# Editing a nanobody against an AbiEii/AbiGii family protein

The target was a nucleotidyl transferase AbiEii/AbiGii toxin family protein from leotiomyceta.

Target sequence: MPKSSPITAPLREALVECFRATTRLVRPELRRQLVLVGGAASIAHSSVFYTEDVDVAAPPSVLTDIWERVTAGALNFSLEPDGKIAFDASQGFRVRIDLIEYGKDIIERIHVAEPFYEGSVASMSDLLVFRAVTVVDRGSDGEAADFRWLLSEVARVGQILPGLTSEELEYISEAGRSCLGGLDRLLLFAILSEQNASAL

Starting nanobody, numbered sequentially along the chain: QVQLVESGGGLVQAGGSLRLSCAASGSTFRIYLMGWYRQAPGKQREVVATSAYEGYTNYADSVKGRFTISRDNDKNTVDLQMNNLKPEDTADYYCRAEGVSPFLEKYDYWGQGTQVTVSS

Predicted starting complex, target first:
């Protein structure tokens, strides 16, 4: 059965607390370099779709600092048996954290990061592109719902997607074919740049 | 897609040593966590040891001091040196890799397994 239930307020608060605690592991001048991505980033943009994990993109040196602080016993952080970092949030959730390198060829697709508390969050337009990939590759109802929500929000605020590679355009096009109805396909077309739209 | 290829299993006397090796091949993403898991007959699969990309390691209590995990980030390989083996270490050993694609998509891969049998 797909997980389509709304996120509860305590869990949403726990995800935010976890992100903020993670940013505070590094020096203040580096905190903006931590970029929230994934489902928790959609939650930061006021999505209601369920998610349990915090995904943080950061440069290699910042990730090393985070690992050093956690292994040194930073309050409420721990290593899980499977080697992942976890945070014990005050609401009683143990939140899992994925640390993703930013700036090498792995995550250079973040074009716009916005302030979010002490750190940053990927823009909805960047998140929409990322979600298109998971919609095509996995196709879950939850991923499709998040994709549709991001599309409607990007369109509502009048944003245009960044310049996309041909590979990204293929993912966007296929995600549109697989999970959008006619009106939503028009919205998708409306947020593409002239060059991107002509490739479709 | 990533494929995990394991090697090094076999039959060994109690007190002996084995070295397991696992290599990730194919379209290689950033693999930020690699590890070894094992499953004995009739038991649940359990974590044995993990190695993060940054070099941090973790071990199950039952293997601490006897097993050593090592990782080569350039080759995306992970080895498990198993010393002072005991009959209770008998299990199928599985390599696991978790990574992220250039599109920030998370992937989780498992190998086919390699059998380790420790006789008394």
């Amino acid at each position: 059965m797909p997980k389509s239930s709304p996120i509860t307020a305590p869990l949403r608060e726990a995800l935010v607390e976890c992100f903020r605690a993670t940013t505070r592991l590094v020096r203040p001048e580096l905190r903006r370099q931590l970029v929230l991505v994934g489902g928790a980033a959609s939650i930061a943009h006021s999505s209601v779709f369920y998610t349990e994990d915090v995904d943080v993109a950061a440069p290699p040196s910042v990730l090393t600092d985070i690992w050093e602080r956690v292994t040194a016993g930073a309050l409420n952080f721990s290593l899980e048996p499977d080697g992942k970092i976890a945070f014990d949030a005050s609401q009683g959730f143990r939140v899992r954290i994925d640390l993703i390198e930013y700036g090498k060829d792995i995550i250079e697709r973040i074009h716009v990061a916005e302030p979010f508390y002490e750190g940053s969050v990927a823009s909805m337009s960047d998140l929409l592109v990322f979600r298109a990939v998971t919609v095509v590759d996995r196709g879950s109802d939850g991923e499709a719902a998040d994709f549709r929500w991001l599309l409607s929000e990007v369109a509502r605020v009048g944003q245009i997607l960044p310049g996309l590679t041909s590979e990204e355009l293929e993912y966007i096009s296929e995600a549109g074919r697989s999970c959008l109805g006619g009106l939503d396909r028009l919205l998708l077309f409306a947020i593409l740049s002239e060059q991107n739209a002509s490739a479709l | 897609q990533v494929q995990l290829v394991e090697s090094g299993g076999g039959l060994v006397q109690a007190g002996g040593s084995l070295r397991l090796s696992c290599a990730a091949s194919g379209s290689t993403f950033r693999i930020y966590l690699m590890g070894w898991y094992r499953q004995a007959p009739g038991k649940q699969r359990e974590v044995v040891a993990t190695s993060a990309y940054e070099g941090y390691t973790n071990y199950a209590d039952s293997v601490k001091g006897r097993f050593t995990i090592s990782r080569d980030n350039d080759k995306n390989t992970v080895d498990l040196q198993m010393n002072n083996l005991k009959p209770e270490d008998t299990a199928d050993y599985y390599c696991r890799a978790e990574g992220v694609s250039p599109f920030l998509e998370k992937y989780d891969y498992w190998g086919q397994g390699t059998q380790v049998t420790v006789s008394s």

All structures and effects on binding described here came from computational prediction, not from laboratory measurement.

Round 1. The binder received Y32V+T50V. Y32, in CDR1, had hydrogen-bonded to target D98, and T50, in CDR2, had rested against target D82. Applied to the starting design, which served as the first reference, the pair disfavored predicted binding and was dropped. The binder shifted: V32 met target E101, V50 had no stable partner, and two contacts with target W67 disappeared. Removing hydroxyls beside two aspartates may have hurt, though neither edit was tested alone.

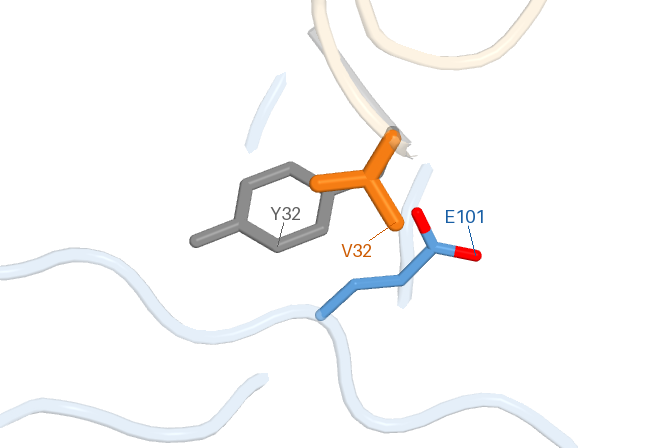
Y32V near target E101, with the old binder overlaid on the new pose, the old side chain in gray, the new one in orange and the target in blue. In every panel, a dashed line is a polar contact in that particular model; the discussion ignores those that don't recur across predictions.

Round 2. F29L changed a CDR1 residue that had no lasting contact with the target. The nanobody was predicted to bind worse, so F29 stayed. The variant could not be placed reliably, leaving no contacts to explain the loss. The phenylalanine may have supported the shape of its own loop.

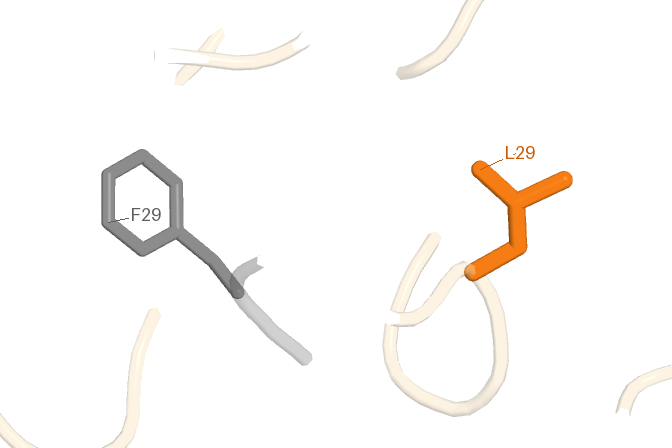
F29L overlaid on the earlier design's pose, with no target residue near enough to draw.

Round 3. The next edits were R30M+R96Y. Binder R30 had formed a salt bridge with target E101, close to the positive target K104, while binder R96 had only grazed target D82. Together they weakened modelled binding and were discarded. M30 lay against target E101 and I106, and Y96 found no steady partner. Methionine may have been a poor match for the acidic E101, but the change at 96 could equally have been responsible.

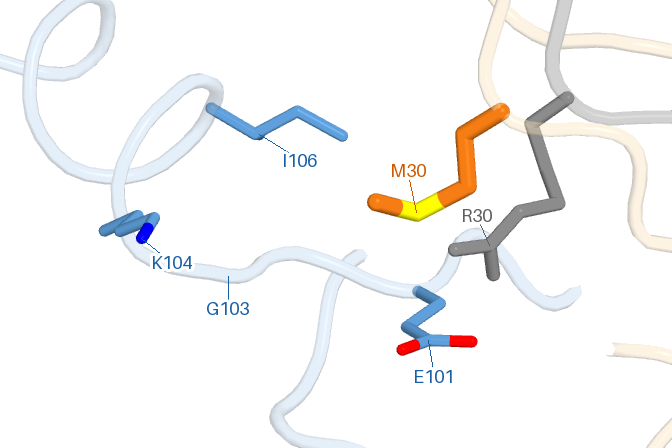
R30M with target E101, G103, K104 and I106.

Round 4. S101H replaced a small CDR3 residue that had just brushed target I106. Predicted binding worsened sharply, and the reference stood. No dependable pose emerged, so the cause was unclear, although a rigid imidazole ring may have been too bulky for this part of the loop.

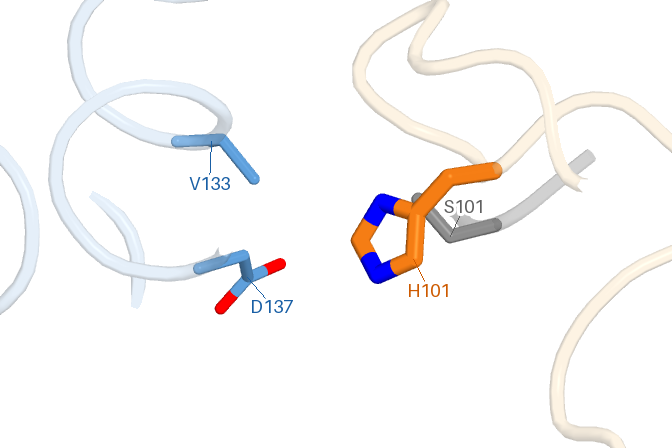
S101H with target V133 and D137.

Round 5. Y56V+F103K exchanged two of the binder's aromatic residues. Y56 had leaned on target helix residues W67 and T71, and F103 had sat among target R109, V133, E167, E168 and Y171. The computed consequence was much worse binding, and both edits were rejected. The binder had no reliable placement, plausibly because two broad packing surfaces went at once. The lysine could also have brought positive charge near target R109.

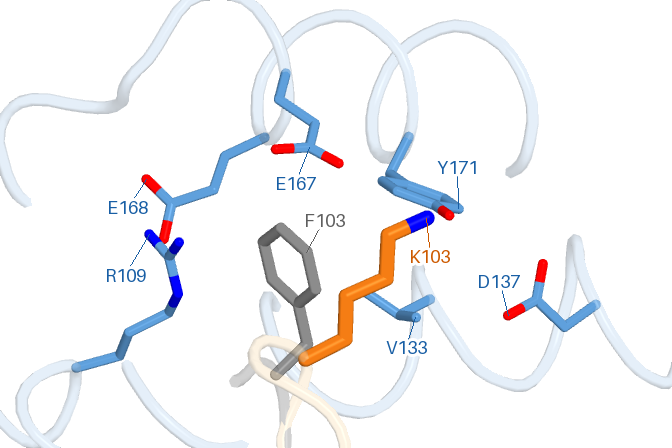
F103K overlaid on the earlier design's pose, among target R109, V133, E167, E168 and Y171.

Round 6. R30K swapped one positive side chain for another where the binder paired with target E101. Applied to the reference, it was about neutral for predicted binding and was not adopted. K30 kept the salt bridge, suggesting that arginine's larger head group offered nothing special here.

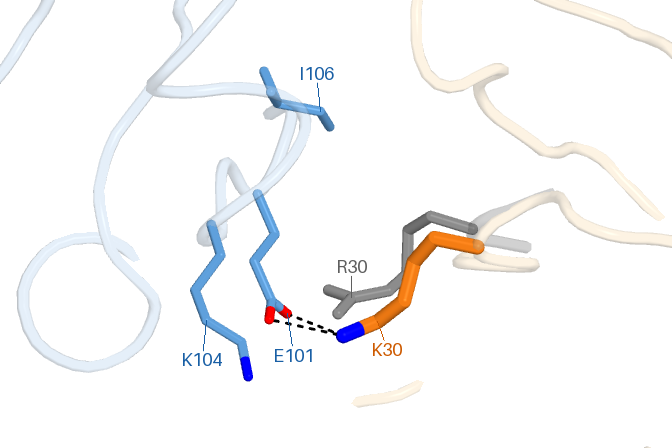
R30K with target E101, K104 and I106.

Round 7. T50S+F103Y trimmed a methyl group from binder T50, next to target D82, and added a hydroxyl to binder F103, whose neighbors included target R109 and E167. Expected binding was better, and this design became the reference. S50 hydrogen-bonded to the backbone of target P81 and G83. Y103 kept most of the ring's packing and hydrogen-bonded to target E167. Tyrosine seemed suited to a patch mixing nonpolar and charged groups, but this round could not divide the credit.

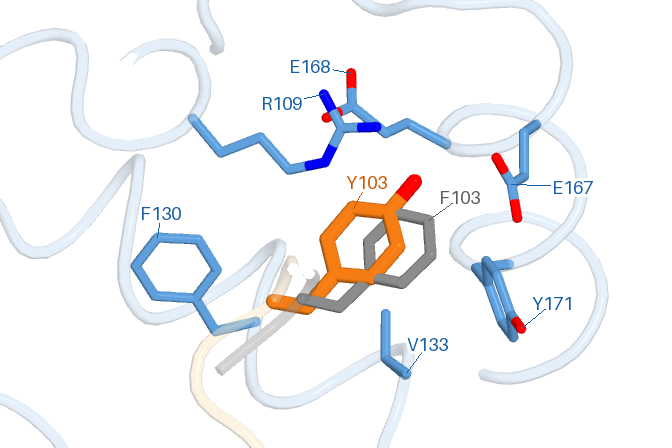
F103Y among target R109, F130, V133, E167, E168 and Y171.

Round 8. R30H+L104F altered the binder's salt bridge to target E101 and a CDR3 leucine that had touched target V37, I100, I106 and F130. The pair strengthened predicted binding and was carried forward. H30 rested on target I106 with no salt bridge, so that charge pair was evidently dispensable. F104 nestled among target A57, I100, I110 and F130. The larger ring probably filled this hydrophobic pocket more fully, although its effect was not isolated.

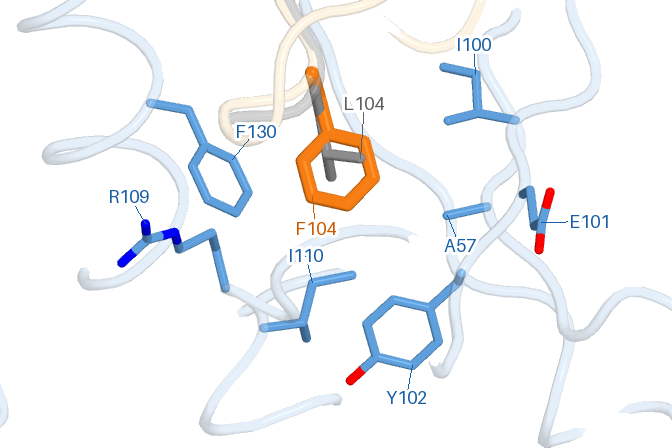
L104F among target residues including A57, I100, I110 and F130.

Round 9. Y103R replaced the binder tyrosine that by now hydrogen-bonded to target R109 and E167 and also touched target V133 and E168. Modelled binding worsened greatly, so Y103 remained. The arginine made salt bridges with target E167 and E168 and a hydrogen bond to target T165, but it also sat near target R109. Repulsion there and the missing aromatic ring likely outweighed the new bonds.

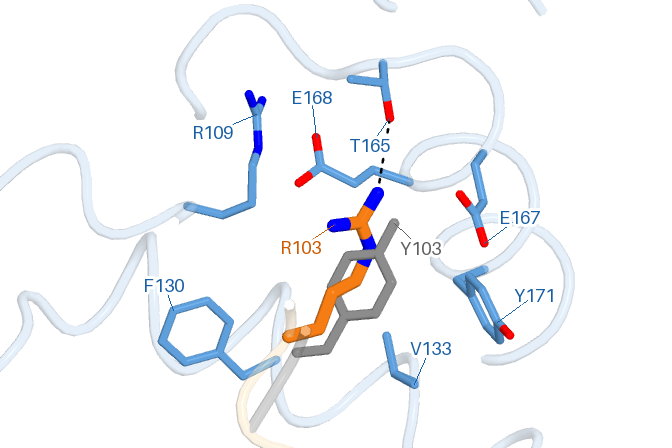
Y103R with target residues including R109, V133, T165, E167 and E168.

Round 10. S50Y+Y103R combined the same arginine with a much larger residue at binder position 50, where serine had bonded to the backbone of target P81 and G83. The predicted result was far worse binding, and neither edit was kept. No trustworthy pose was found. Tyrosine may have crowded the target loop, but Y103R had already been costly alone, so the effect of S50Y remained unknown.

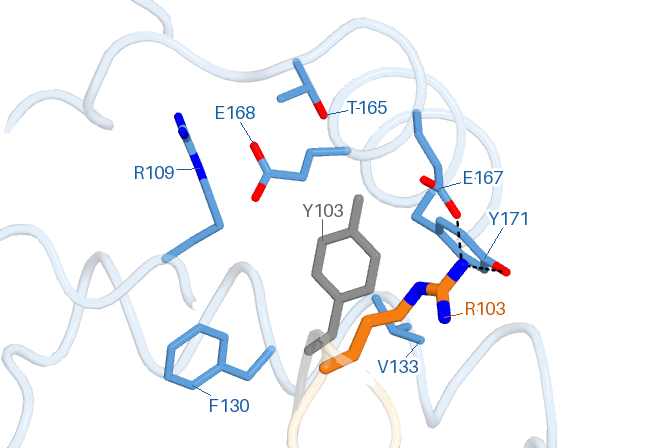
Y103R, one edit of the pair, with target residues including R109, E167 and E168.

Round 11. L33S+E98L changed two binder residues that shared a partner: L33 had lain against target G83 and K84, and E98 had formed a salt bridge with that lysine. Applied to the reference, the pair strongly disfavored computed binding and was set aside. The complex could not be modelled with confidence. Removing both packing and an opposite charge around target K84 was a plausible cause, with each edit's share unresolved.

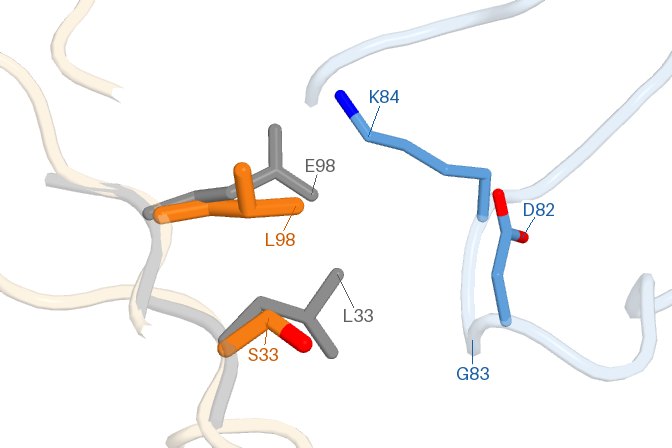
L33S+E98L overlaid on the earlier design's pose, beside target D82, G83 and K84.

Round 12. E105T+K106N made two charged CDR3 residues neutral. E105 had lain along target V133, T134 and the like-charged D137. K106 had formed salt bridges with target D55 and D98, and its backbone had hydrogen-bonded to target R138. The nanobody was predicted to bind much worse, and the reference was unchanged. With no reliable pose to inspect, the lysine's lost salt bridges were the likeliest suspect, though E105T may have contributed.

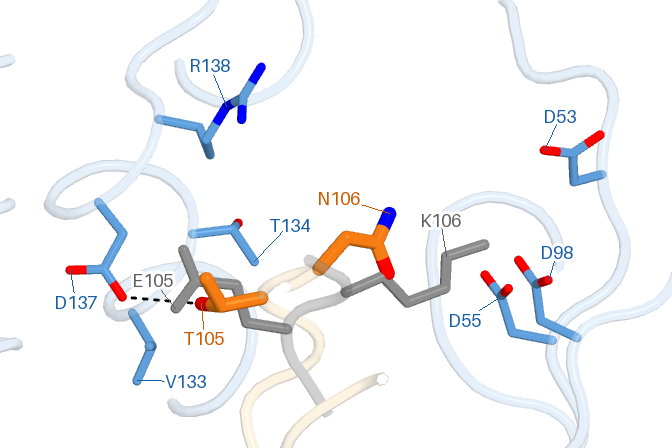
E105T+K106N with target residues including D55, D98, T134, D137 and R138.

Round 13. K106Y changed only the binder lysine that paired with target D55 and D98. It severely weakened predicted binding and was rejected. Again the binder's placement was uncertain. This single edit pointed to a need for positive charge beside the two aspartates, which neither tyrosine nor asparagine could supply.

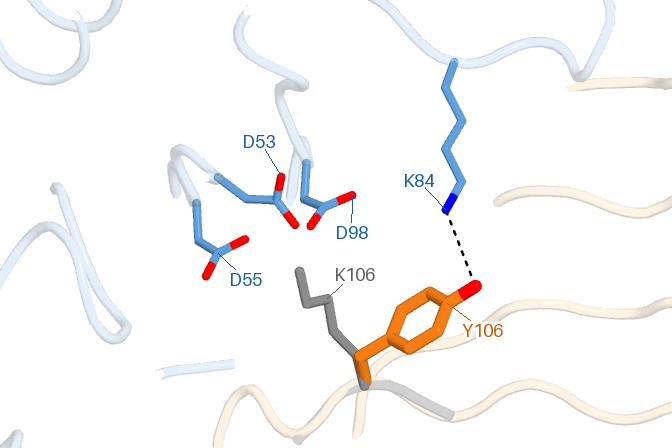
K106Y with target D53, D55, K84 and D98.

Round 14. S50T restored the binder's original threonine where serine had touched target D82 and bonded to the neighboring backbone. Predicted binding improved, giving a new reference. T50 lacked those hydrogen bonds but fitted against target D82 and G83. Elsewhere, binder H30 reached target E101, and a hydrogen bond from binder Y103 moved from target E167 to E168. A snug fit may have mattered more than the serine's bonds, and the result suggested that F103Y had driven the gain in round 7.

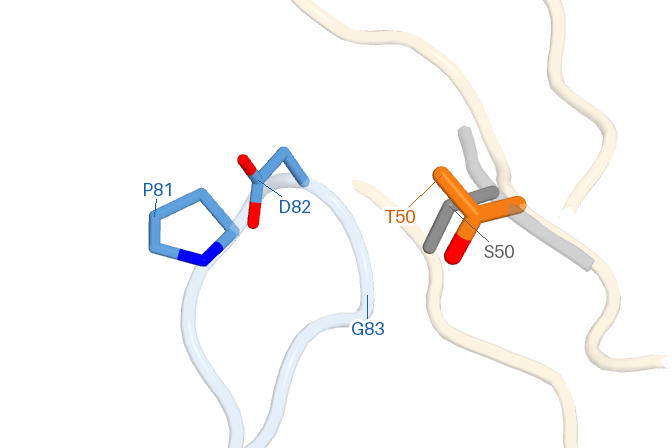
S50T with target P81, D82 and G83.

Round 15. Y107A removed a CDR3 ring that had hydrogen-bonded to target D137 in the starting design but only skimmed it in the reference. Modelled binding came out far worse, so Y107 was retained. No convincing pose resulted, and so slight a contact did not explain the loss. The tyrosine may have braced CDR3 from within the binder.

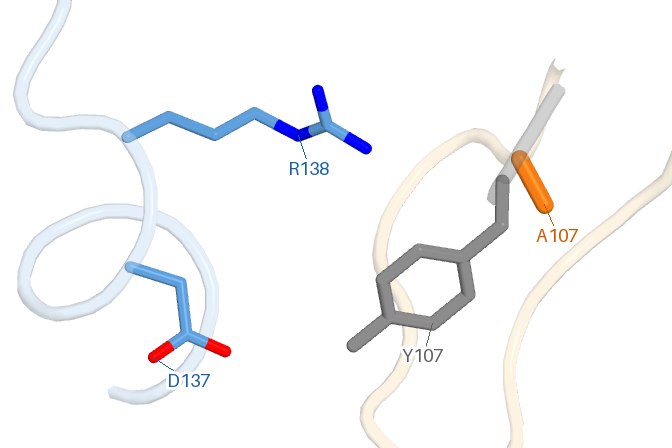
Y107A overlaid on the earlier design's pose, near target D137 and R138.

Round 16. S101N revisited the binder serine that lightly touched target I106. Applied to the reference, it favored predicted binding and was kept. N101 itself only grazed target I107 and V133. However, binder H30 gained contact with target I106, binder Y53 met target E101, and binder F104 traded target I106 for I107. Asparagine, smaller and more flexible than histidine, may have helped indirectly by adjusting how the loops sat.

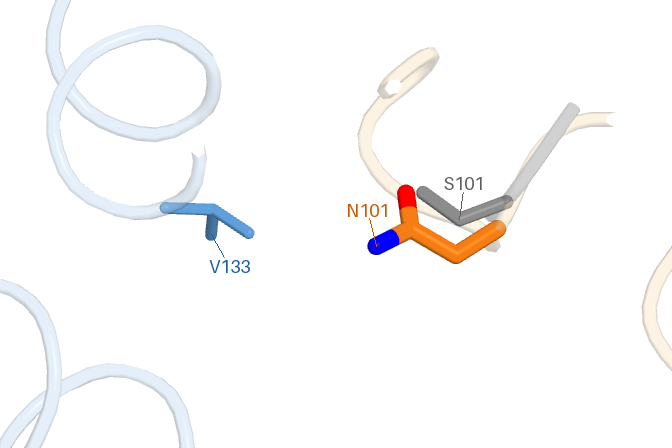
S101N beside target V133.

The best design overall came from round 16. It differed from the start by R30H+S101N+F103Y+L104F and was predicted to bind far better, with a confidently modelled interface.

Final sequence: QVQLVESGGGLVQAGGSLRLSCAASGSTFHIYLMGWYRQAPGKQREVVATSAYEGYTNYADSVKGRFTISRDNDKNTVDLQMNNLKPEDTADYYCRAEGVNPYFEKYDYWGQGTQVTVSS

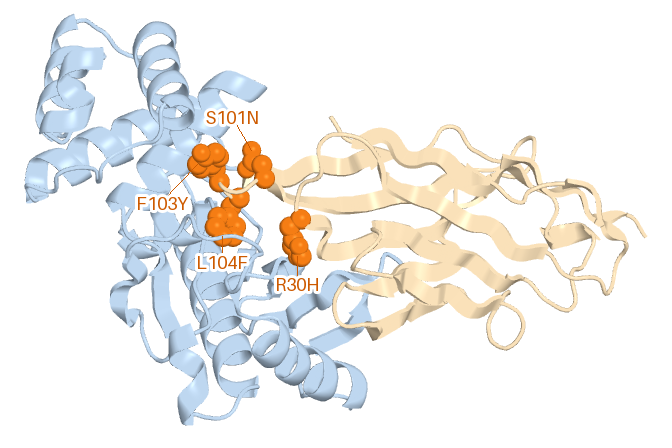
The final complex, with the target in pale blue, the binder in pale orange and the side chains that differ from the start as orange spheres.

For this target, the predictions favored an interface built around the binder's CDR3. Position 103 suited an aromatic ring, apparently best as tyrosine, between target R109, V133 and E168. Position 104 suited a large hydrophobic residue in the pocket lined by target I100, I110 and F130, although phenylalanine was only introduced alongside R30H. The favored designs also kept two charge matches: binder K106 with target D55 and D98, and binder E98 with target K84.

Around that core, the predictions preferred threonine at binder position 50 and a compact polar residue, asparagine, at 101. Binder position 30 accepted arginine, lysine or histidine near target E101. Binder Y32, L33, Y56 and E105 seemed worth keeping against target D98, K84, W67 and T134 respectively, though each was edited only as part of a pair. In the binder, the predictions argued against positive charge at 103, loss of charge at 106, histidine at 101, and shrinking F29 or Y107 merely because they made little contact with the target.